# Nanobody edits against the phage XkdN-like protein

Target, the phage XkdN-like protein from the Terrabacteria group: MNKEQQKRLTLADVVAKKQAREKDAKKTQELNIGSYDMYILVKKLDDELFSYLNEKYKDDEMGMINRIVYECVVDPKLKDEKTQETLGITCEPSQIINETVKAVFPSVKERGGIATEILNLSDLAKGGVSVVQHIKN

Starting nanobody, numbered sequentially along its chain: QVQLQESGGGLVQAGGSLRLSCAASGTNIITLNVGWYRQAPGKERELVAGITWRGRTNYADSVKSRFTISRDNAKNTVYLQMNSLKPEDTAVYYCAAPYIYETEMEYWGQGTQVTVSS

Folding the sequences together gives this model.
């Protein structure tokens, strides 16, 4: 693209981009889970959620991975109380996320792989800011 | 399929600087725990510096304050800035990257030679 024709951001551009991002955020991806020979649906991990989780789980690598799976698997509905009841989740509230995710995906490799694909689906690398240097033409 | 490509090695005088690059393809760099390793002739390969998928860094004692590992997510690349180089830094440098869920190195670059003359 021609960077010398870069435009100033307008409100119309902001609105259009916001609408596009909202549509994109609802996009799901099918992931094949080999142990089941079935697929699940996952969604993108939003960058503010990633930043929050990165701090919350700063000393808990597997907890971070499990939380990404819990937040981003759309189907099956891991957060649904009926799902957790059916899986027999009878632990302290602080353990519900880990125990639910481990009950559905007992393999560390599976949970890591799901988190990896969620991260690949997510647009976490964008967002550079720099000074426009017109005078140095 | 994940591939890693090192570049930036060469011959430099003691006290000089080099920047190594490890470019990843086939996956987003944030899915990898990237480490720089080095191996001098007749010695075991040793970790020099690492950056986790979450952006946390670690360094071998022998290179602390002289080397800096960093990541540019937009370029899918990890860098090793090596300052105040010493002859004992002479080695083949490798980048290696397990997935975030694995403990063994699954992907290795071909290595890049760094030679520091006195």
């Amino acid at each position: 693209m021609n960077k010398e024709q870069q435009k100033r951001l307008t409100l119309a551009d902001v609105v259009a981009k916001k609408q596009a991002r909202e549509k994109d955020a609802k996009k799901t991806q099918e992931l094949n889970i080999g142990s089941y020979d079935m697929y699940i649906l996952v969604k993108k991990l939003d960058d503010e959620l990633f930043s929050y989780l990165n701090e919350k789980y700063k000393d808990d690598e597997m907890g971070m991975i499990n939380r990404i799976v819990y937040e981003c698997v759309v189907d099956p509905k891991l957060k649904d109380e009926k799902t957790q009841e059916t899986l027999g989740i009878t632990c302290e509230p602080s353990q519900i996320i880990n125990e639910t995710v481990k009950a559905v995906f007992p393999s560390v490799k599976e949970r890591g792989g799901i988190a990896t694909e969620i991260l690949n689906l997510s647009d976490l690398a964008k967002g550079g800011v720099s000074v426009v240097q017109h005078i140095k033409n | 399929q994940v591939q890693l490509q090192e570049s930036g090695g060469g011959l430099v005088q003691a006290g000089g600087s080099l920047r190594l690059s490890c470019a990843a393809s086939g996956t987003n760099i944030i899915t990898l725990n990237v480490g720089w390793y080095r191996q001098a002739p007749g010695k075991e390969r040793e970790l020099v510096a690492g950056i986790t998928w979450r952006g946390r860094t670690n360094y071998a004692d022998s290179v602390k304050s002289r080397f800096t590992i960093s990541r540019d997510n937009a370029k899918n690349t990890v860098y090793l800035q090596m300052n105040s180089l010493k002859p004992e830094d002479t080695a083949v440098y490798y980048c290696a990257a397990p997935y975030i869920y694995e403990t063994e190195m699954e992907y290795w670059g071909q290595g890049t030679q760094v030679t520091v003359s006195s």

Every structure and binding outcome here is an in silico prediction, not a measurement.

## Mutant 1

Q: Does T27H/R54K bring stronger predicted binding than the starting design?

A: No, predicted binding weakens greatly, and the model finds no reliable pose. Originally, Thr27 in CDR1 hydrogen-bonds to the target's Asn120. Arg54 in CDR2 forms a salt bridge with target Glu61 and hydrogen-bonds to target Asn54 and Tyr57. Lysine keeps the charge but lacks arginine's broad hydrogen-bonding group, though either edit could be responsible.

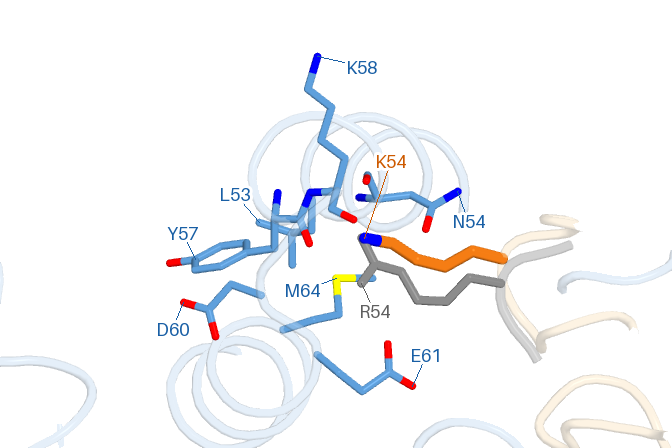
R54K, overlaid on the earlier pose near Asn54, Tyr57 and Glu61, with the old side chain gray, the new one orange and target residues blue. Throughout, dashed lines are the polar contacts of just the one model drawn; the text goes by what most predictions agree on, which may be fewer bonds.

## Mutant 2

Q: Does W53F compromise predicted binding relative to the working design, still the starting sequence?

A: Yes, severely, and the placement becomes uncertain. Trp53 in CDR2 lies against the target's Phe50, Glu61, Met64, Ile68 and Leu119, and hydrogen-bonds to Glu61. Phenylalanine is smaller and has no ring NH, so aromatic character alone seems insufficient here.

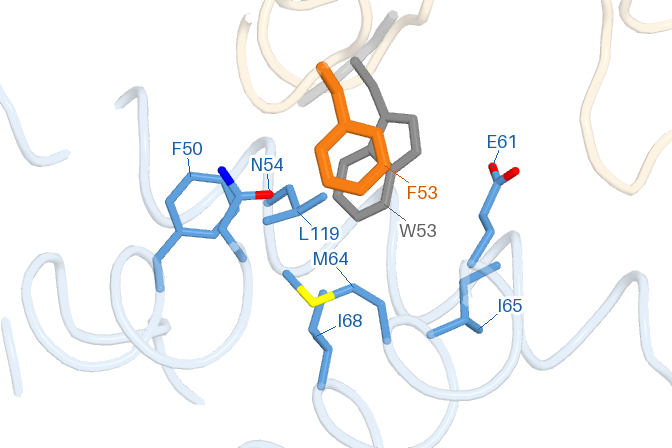
W53F with target Phe50, Glu61, Met64, Ile68 and Leu119.

## Mutant 3

Q: Does N28R/I100F reduce the binder's predicted affinity?

A: No, it raises it, and this becomes the working design. In CDR3, Ile100 touched only the target's Ile65, while Phe100 also reaches Ala115, Thr116 and Leu119. In CDR1, Arg28 keeps the backbone hydrogen bond to target Asn120 and now rests against that residue too. The larger ring plausibly covers more nonpolar surface, but the credit cannot be divided between the edits.

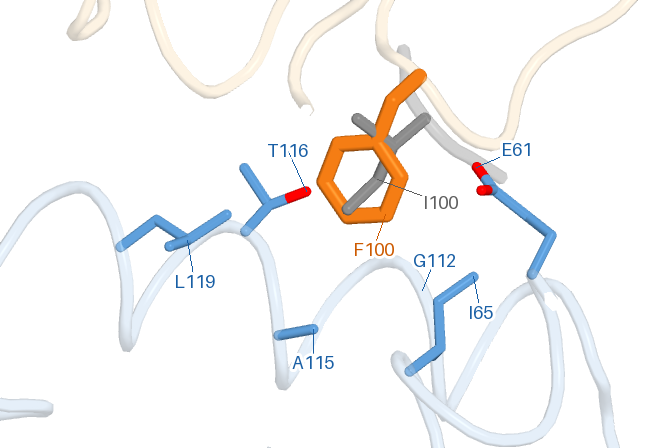
I100F with target Ile65, Ala115, Thr116 and Leu119.

## Mutant 4

Q: Is the working design improved by T27G?

A: It appears not: predicted binding is far worse, with no dependable pose. Glycine removes the side chain from a residue that hydrogen-bonded to the target's Asn120. It also makes the backbone more flexible, so threonine may matter for CDR1's shape as well as for that bond.

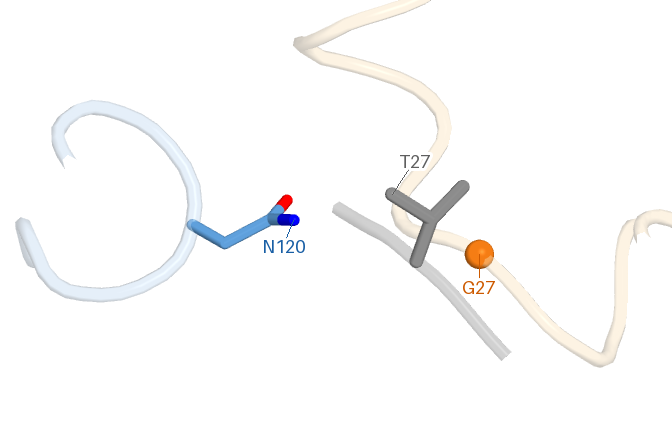
T27G with target Asn120.

## Mutant 5

Q: What is the likely effect of W53M/R54N?

A: Likely a large loss in binding, and the model cannot settle on a complex. Methionine lacks the ring with which Trp53 covered the target's nonpolar patch, now including Ile65. Asparagine is shorter than Arg54 and uncharged. Both CDR2 residues formerly bonded to target Glu61, and their separate effects are unresolved.

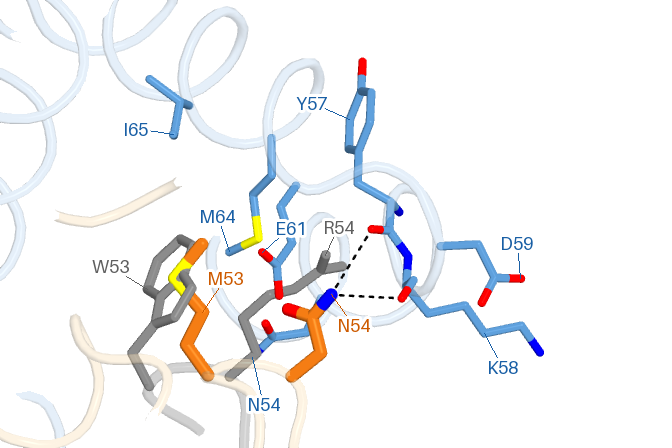
W53M/R54N with target Asn54, Tyr57, Glu61, Met64 and Ile65.

## Mutant 6

Q: Up, down or flat: how does F100R affect predicted binding?

A: Down, steeply, with no trustworthy pose. Phe100 sat against the target's Ile65, Ala115, Thr116 and Leu119. Burying a charge on this mostly nonpolar surface is probably costly, even with Glu61 nearby.

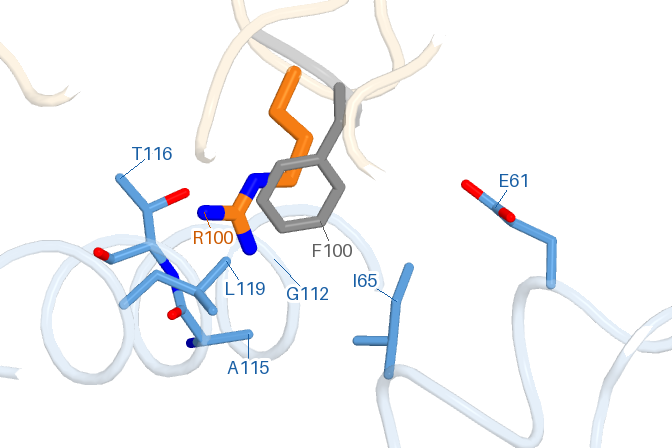
F100R, overlaid on the earlier pose near target Glu61, Ile65, Ala115, Thr116 and Leu119.

## Mutant 7

Q: Does R54Y give stronger predicted binding than the working design?

A: No, it is predicted to bind much more weakly, and its position is unclear. This single edit isolates the binder's Arg54. Tyrosine cannot form the salt bridge with target Glu61, and its rigid ring seems poorly suited to reproducing the hydrogen bonds to target Asn54 and the Tyr57 backbone.

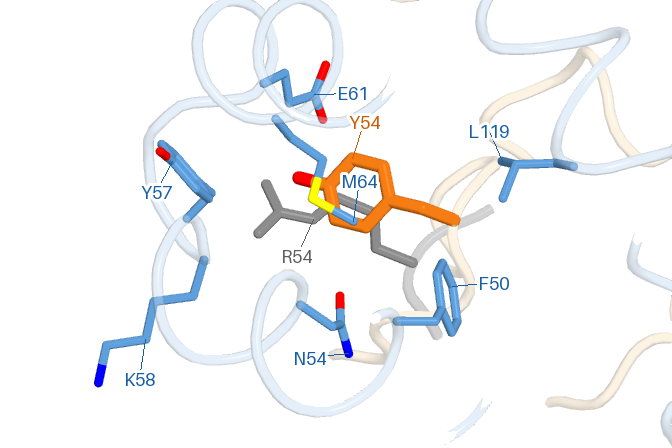
R54Y with target Asn54, Tyr57, Glu61 and Met64.

## Mutant 8

Q: Does P98K compromise predicted binding?

A: No, it is a large predicted improvement, and Lys98 joins Arg28 and Phe100 in the working design. Neither proline nor lysine at this CDR3 position touches the target consistently. The only new contact is between the binder's Phe100 and target Gly112, which hardly explains so large a gain. Removing proline's backbone constraint may let the loop settle better.

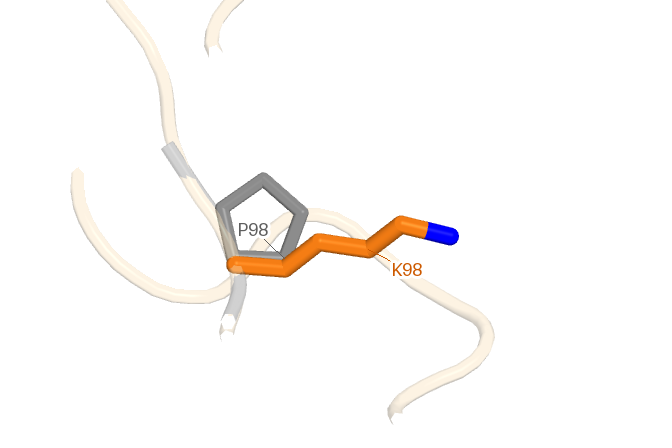
P98K, with no target residue close enough to be drawn.

## Mutant 9

Q: Does I30F/Y101G reduce predicted affinity?

A: Yes, drastically, leaving no credible pose. Ile30 in CDR1 nestled against the target's Phe50 and Leu124, and Tyr101 in CDR3 covered target Lys109, Gly112 and Gly113. Phenylalanine may crowd the first site, while glycine leaves no side chain for the second. Either could account for the loss.

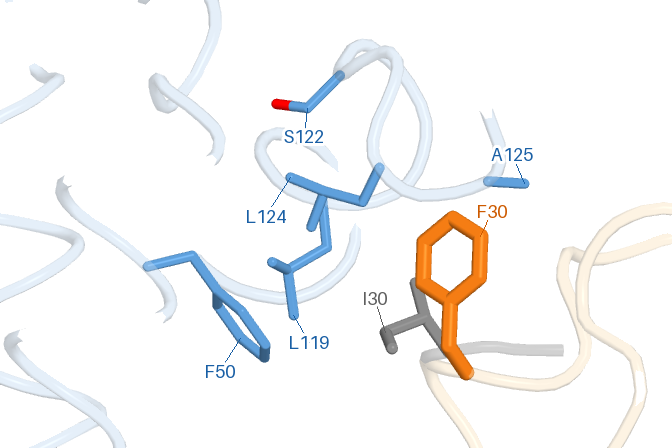
I30F with target Phe50, Leu119 and Leu124.

## Mutant 10

Q: Is this binder improved by R28P/Y99L?

A: It appears not; predicted binding worsens sharply. Pro28 still touches the target's Asn120 but loses the backbone hydrogen bond, consistent with proline having no backbone NH. In CDR3, Leu99 gives up the contact Tyr99 made with target Thr116. The binder's Ile30 and Phe100 also slip off target Phe50 and Gly112, respectively, so the pair seems to disturb both loops.

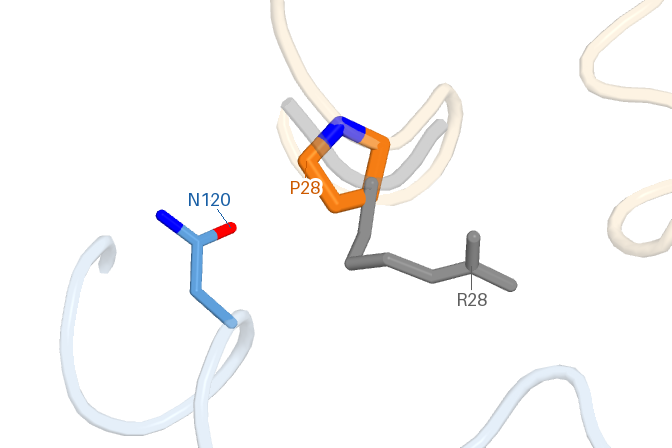
R28P with target Asn120.

## Mutant 11

Q: What is the likely effect of R56A/Y101N?

A: Likely a loss in binding. In CDR2, Arg56 lay against the target's Lys58 and hydrogen-bonded to its backbone, whereas Ala56 makes no lasting contact. Asn101 keeps target Gly112 but loses Lys109 and Gly113. The binder's Arg54 also loses its salt bridge to target Glu61. The smaller side chains probably cover too little, though neither edit is isolated.

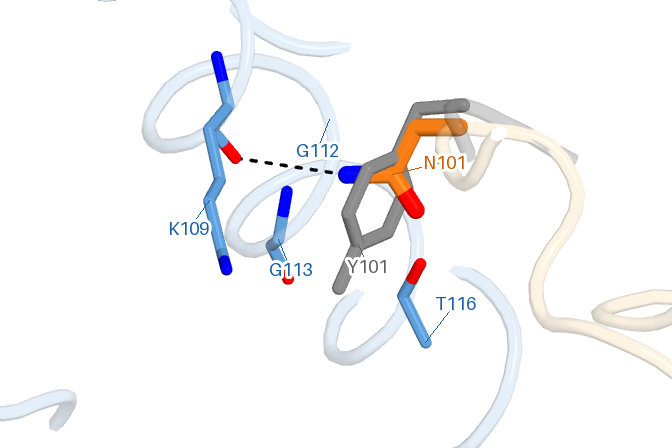
Y101N with target Lys109, Gly112 and Gly113.

## Mutant 12

Q: Up, down or flat: where does T27D/F100V take predicted binding?

A: Far down. Asp27 preserves the hydrogen bond to the target's Asn120, although neighbouring Arg28 loses its own. Val100 reaches only target Ile65, giving up Gly112, Ala115, Thr116 and Leu119. That lost coverage fits a need for a large nonpolar residue, but the new charge in CDR1 may also contribute.

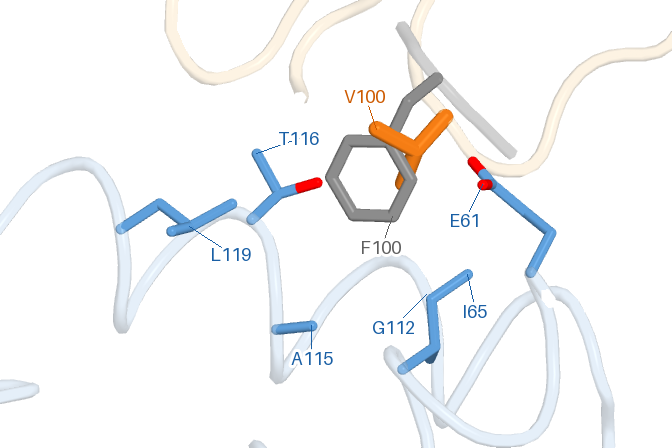
F100V with target Ile65, Gly112, Ala115, Thr116 and Leu119.

## Mutant 13

Q: Does R56Q bring stronger predicted binding than the working design?

A: No, the prediction is about the same, and Arg56 stays. Gln56 only grazes the target's Lys58 and loses the hydrogen bond to its backbone. That contact therefore seems dispensable, which suggests that Y101N mattered more than R56A in mutant 11, although alanine is untested alone.

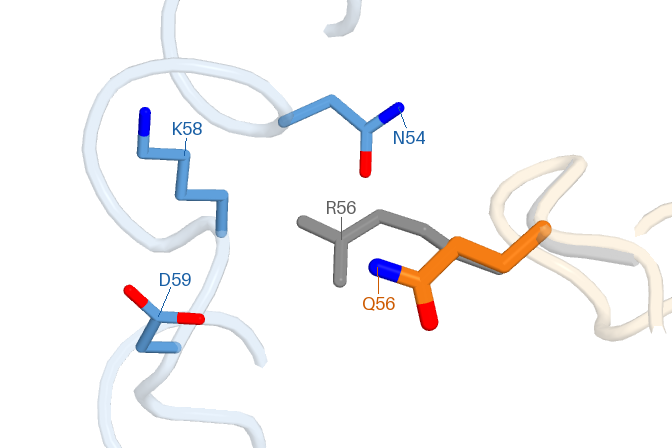
R56Q with target Asn54, Lys58 and Asp59.

## Mutant 14

Q: Does T31V/R54L compromise predicted binding?

A: Yes, heavily. In CDR1, Val31 keeps threonine's contacts with the target's Thr116 and Leu119 and adds Asn120. Leu54 leans on target Phe50, Asn54 and Met64, but arginine's hydrogen bonds and salt bridge disappear. A new salt bridge from the binder's Glu102 to target Lys109 does not make up the difference. Given mutant 7, losing Arg54 is the likelier cause.

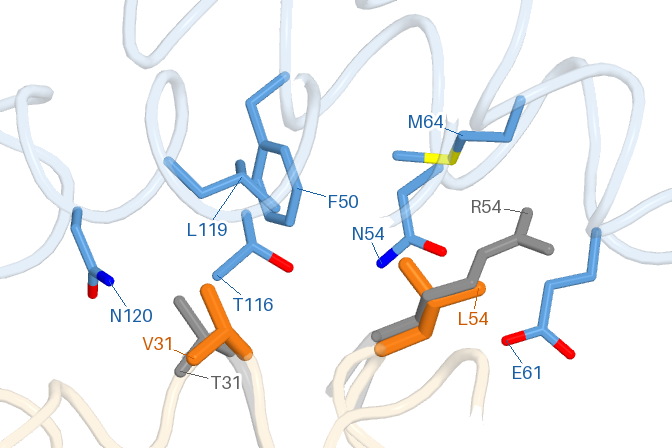
T31V/R54L with target Phe50, Asn54, Glu61, Met64, Thr116, Leu119 and Asn120.

## Mutant 15

Q: Does W53Y reduce the binder's predicted affinity?

A: Yes, it reduces it. Tyr53 still hydrogen-bonds to the target's Glu61 and touches Leu119, but loses Phe50, Met64, Ile65 and Ile68. The decline is milder than with phenylalanine, albeit in a different background. This suggests that a hydrogen-bond donor helps hold the pose, while tryptophan's double ring supplies the packing.

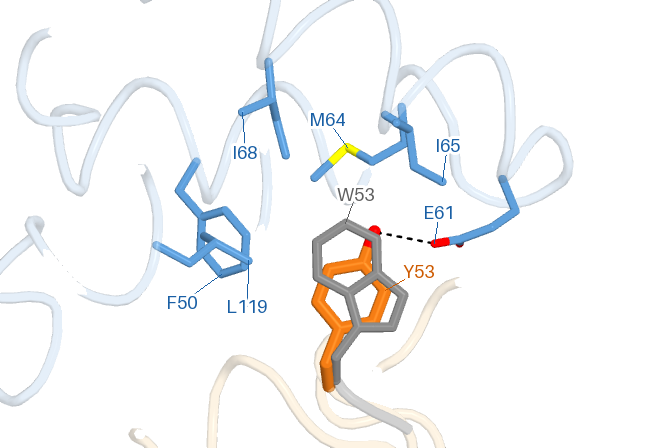
W53Y with target Phe50, Glu61, Met64, Ile65, Ile68 and Leu119.

## Mutant 16

Q: Is the working design improved by I30V/W53R?

A: It appears not; predicted binding worsens. The shorter Val30 leaves the target's Phe50 and Leu124 and just brushes Leu119. Arg53 forms a salt bridge with target Glu61, hydrogen-bonds to target Asn54 and touches Met64, but abandons the rest of the nonpolar patch. The new polar contacts apparently cannot replace the packing lost across both positions.

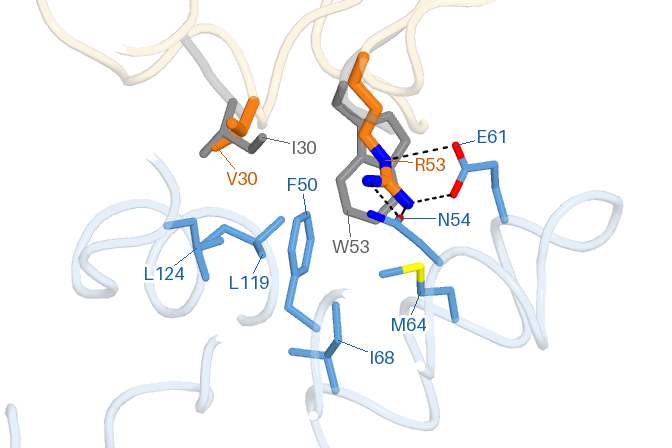
I30V/W53R with target Phe50, Asn54, Glu61, Met64, Leu119 and Leu124.

## Mutant 17

Q: What is the likely effect of W53M/F100M?

A: Likely a major loss in binding, with no well-defined pose. The binder's Trp53 and Phe100 both pressed on the target's Ile65 and Leu119. Methionine is hydrophobic, but it lacks their flat, rigid faces and cannot replace tryptophan's hydrogen bond to target Glu61. The share due to each edit is unknown.

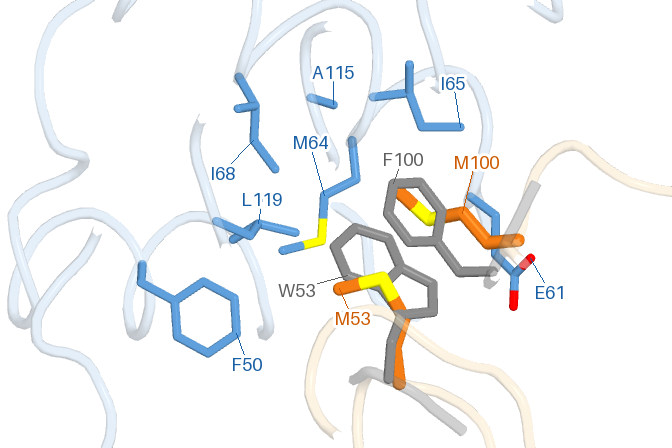
W53M/F100M with target Phe50, Glu61, Met64, Ile65, Ala115 and Leu119.

## Mutant 18

Q: Up, down or flat: how does T31V/Y101R affect predicted binding?

A: Down. Val31 again adds contact with the target's Asn120. Arg101 keeps target Gly112 and gains a hydrogen bond to Thr116, but leaves Lys109 and Gly113. Across the interface, the binder's Trp53 and Arg54 lose their polar bonds to target Glu61. That salt bridge also vanished in mutant 11, hinting that Tyr101 steadies the whole pose, though it is never changed alone.

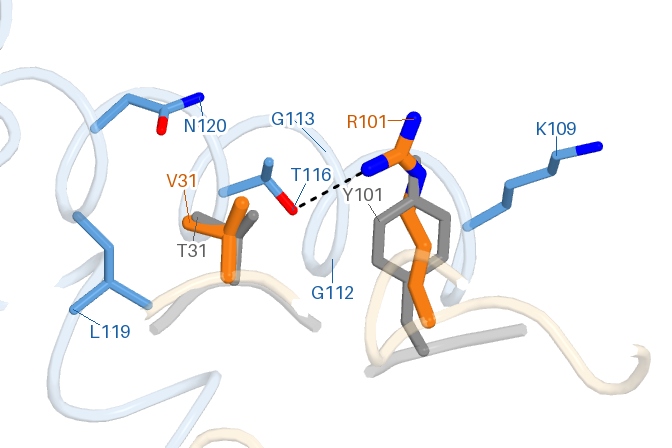
T31V/Y101R with target Lys109, Gly112, Gly113, Thr116, Leu119 and Asn120.

## What this target wants

The best design overall is mutant 8, carrying N28R/P98K/I100F. It has a confidently modelled interface and is predicted to bind far better than the starting nanobody.

Final sequence: QVQLQESGGGLVQAGGSLRLSCAASGTRIITLNVGWYRQAPGKERELVAGITWRGRTNYADSVKSRFTISRDNAKNTVYLQMNSLKPEDTAVYYCAAKYFYETEMEYWGQGTQVTVSS

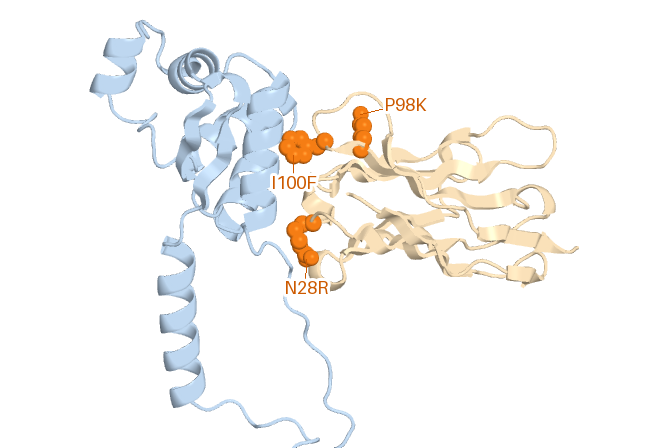
The final complex, with the target pale blue, the binder pale orange and side chains that differ from the start shown as orange spheres.

The predictions favor two large aromatic residues on the target's nonpolar helical surface. The binder's Trp53 covers the patch around target Phe50, Met64 and Ile68 while hydrogen-bonding to Glu61. Its Phe100 spans target Ile65 and the stretch from Gly112 to Leu119. Beside these, the predictions favor arginine at binder position 54, for its salt bridge to target Glu61 and its hydrogen bonds to target Asn54 and Tyr57.

In CDR1, they favor Thr27 and a residue at 28 whose backbone can hydrogen-bond to target Asn120. In CDR3, they favor lysine over proline at 98, apparently for an indirect reason. The binder's Ile30, Thr31, Tyr99 and Tyr101 supply further packing and look worth keeping, though that evidence comes only from paired edits. Position 56 tolerates glutamine.

The changes to avoid, by these predictions, are shrinking or charging the aromatic residues at 53 and 100, replacing Arg54, and putting glycine at 27.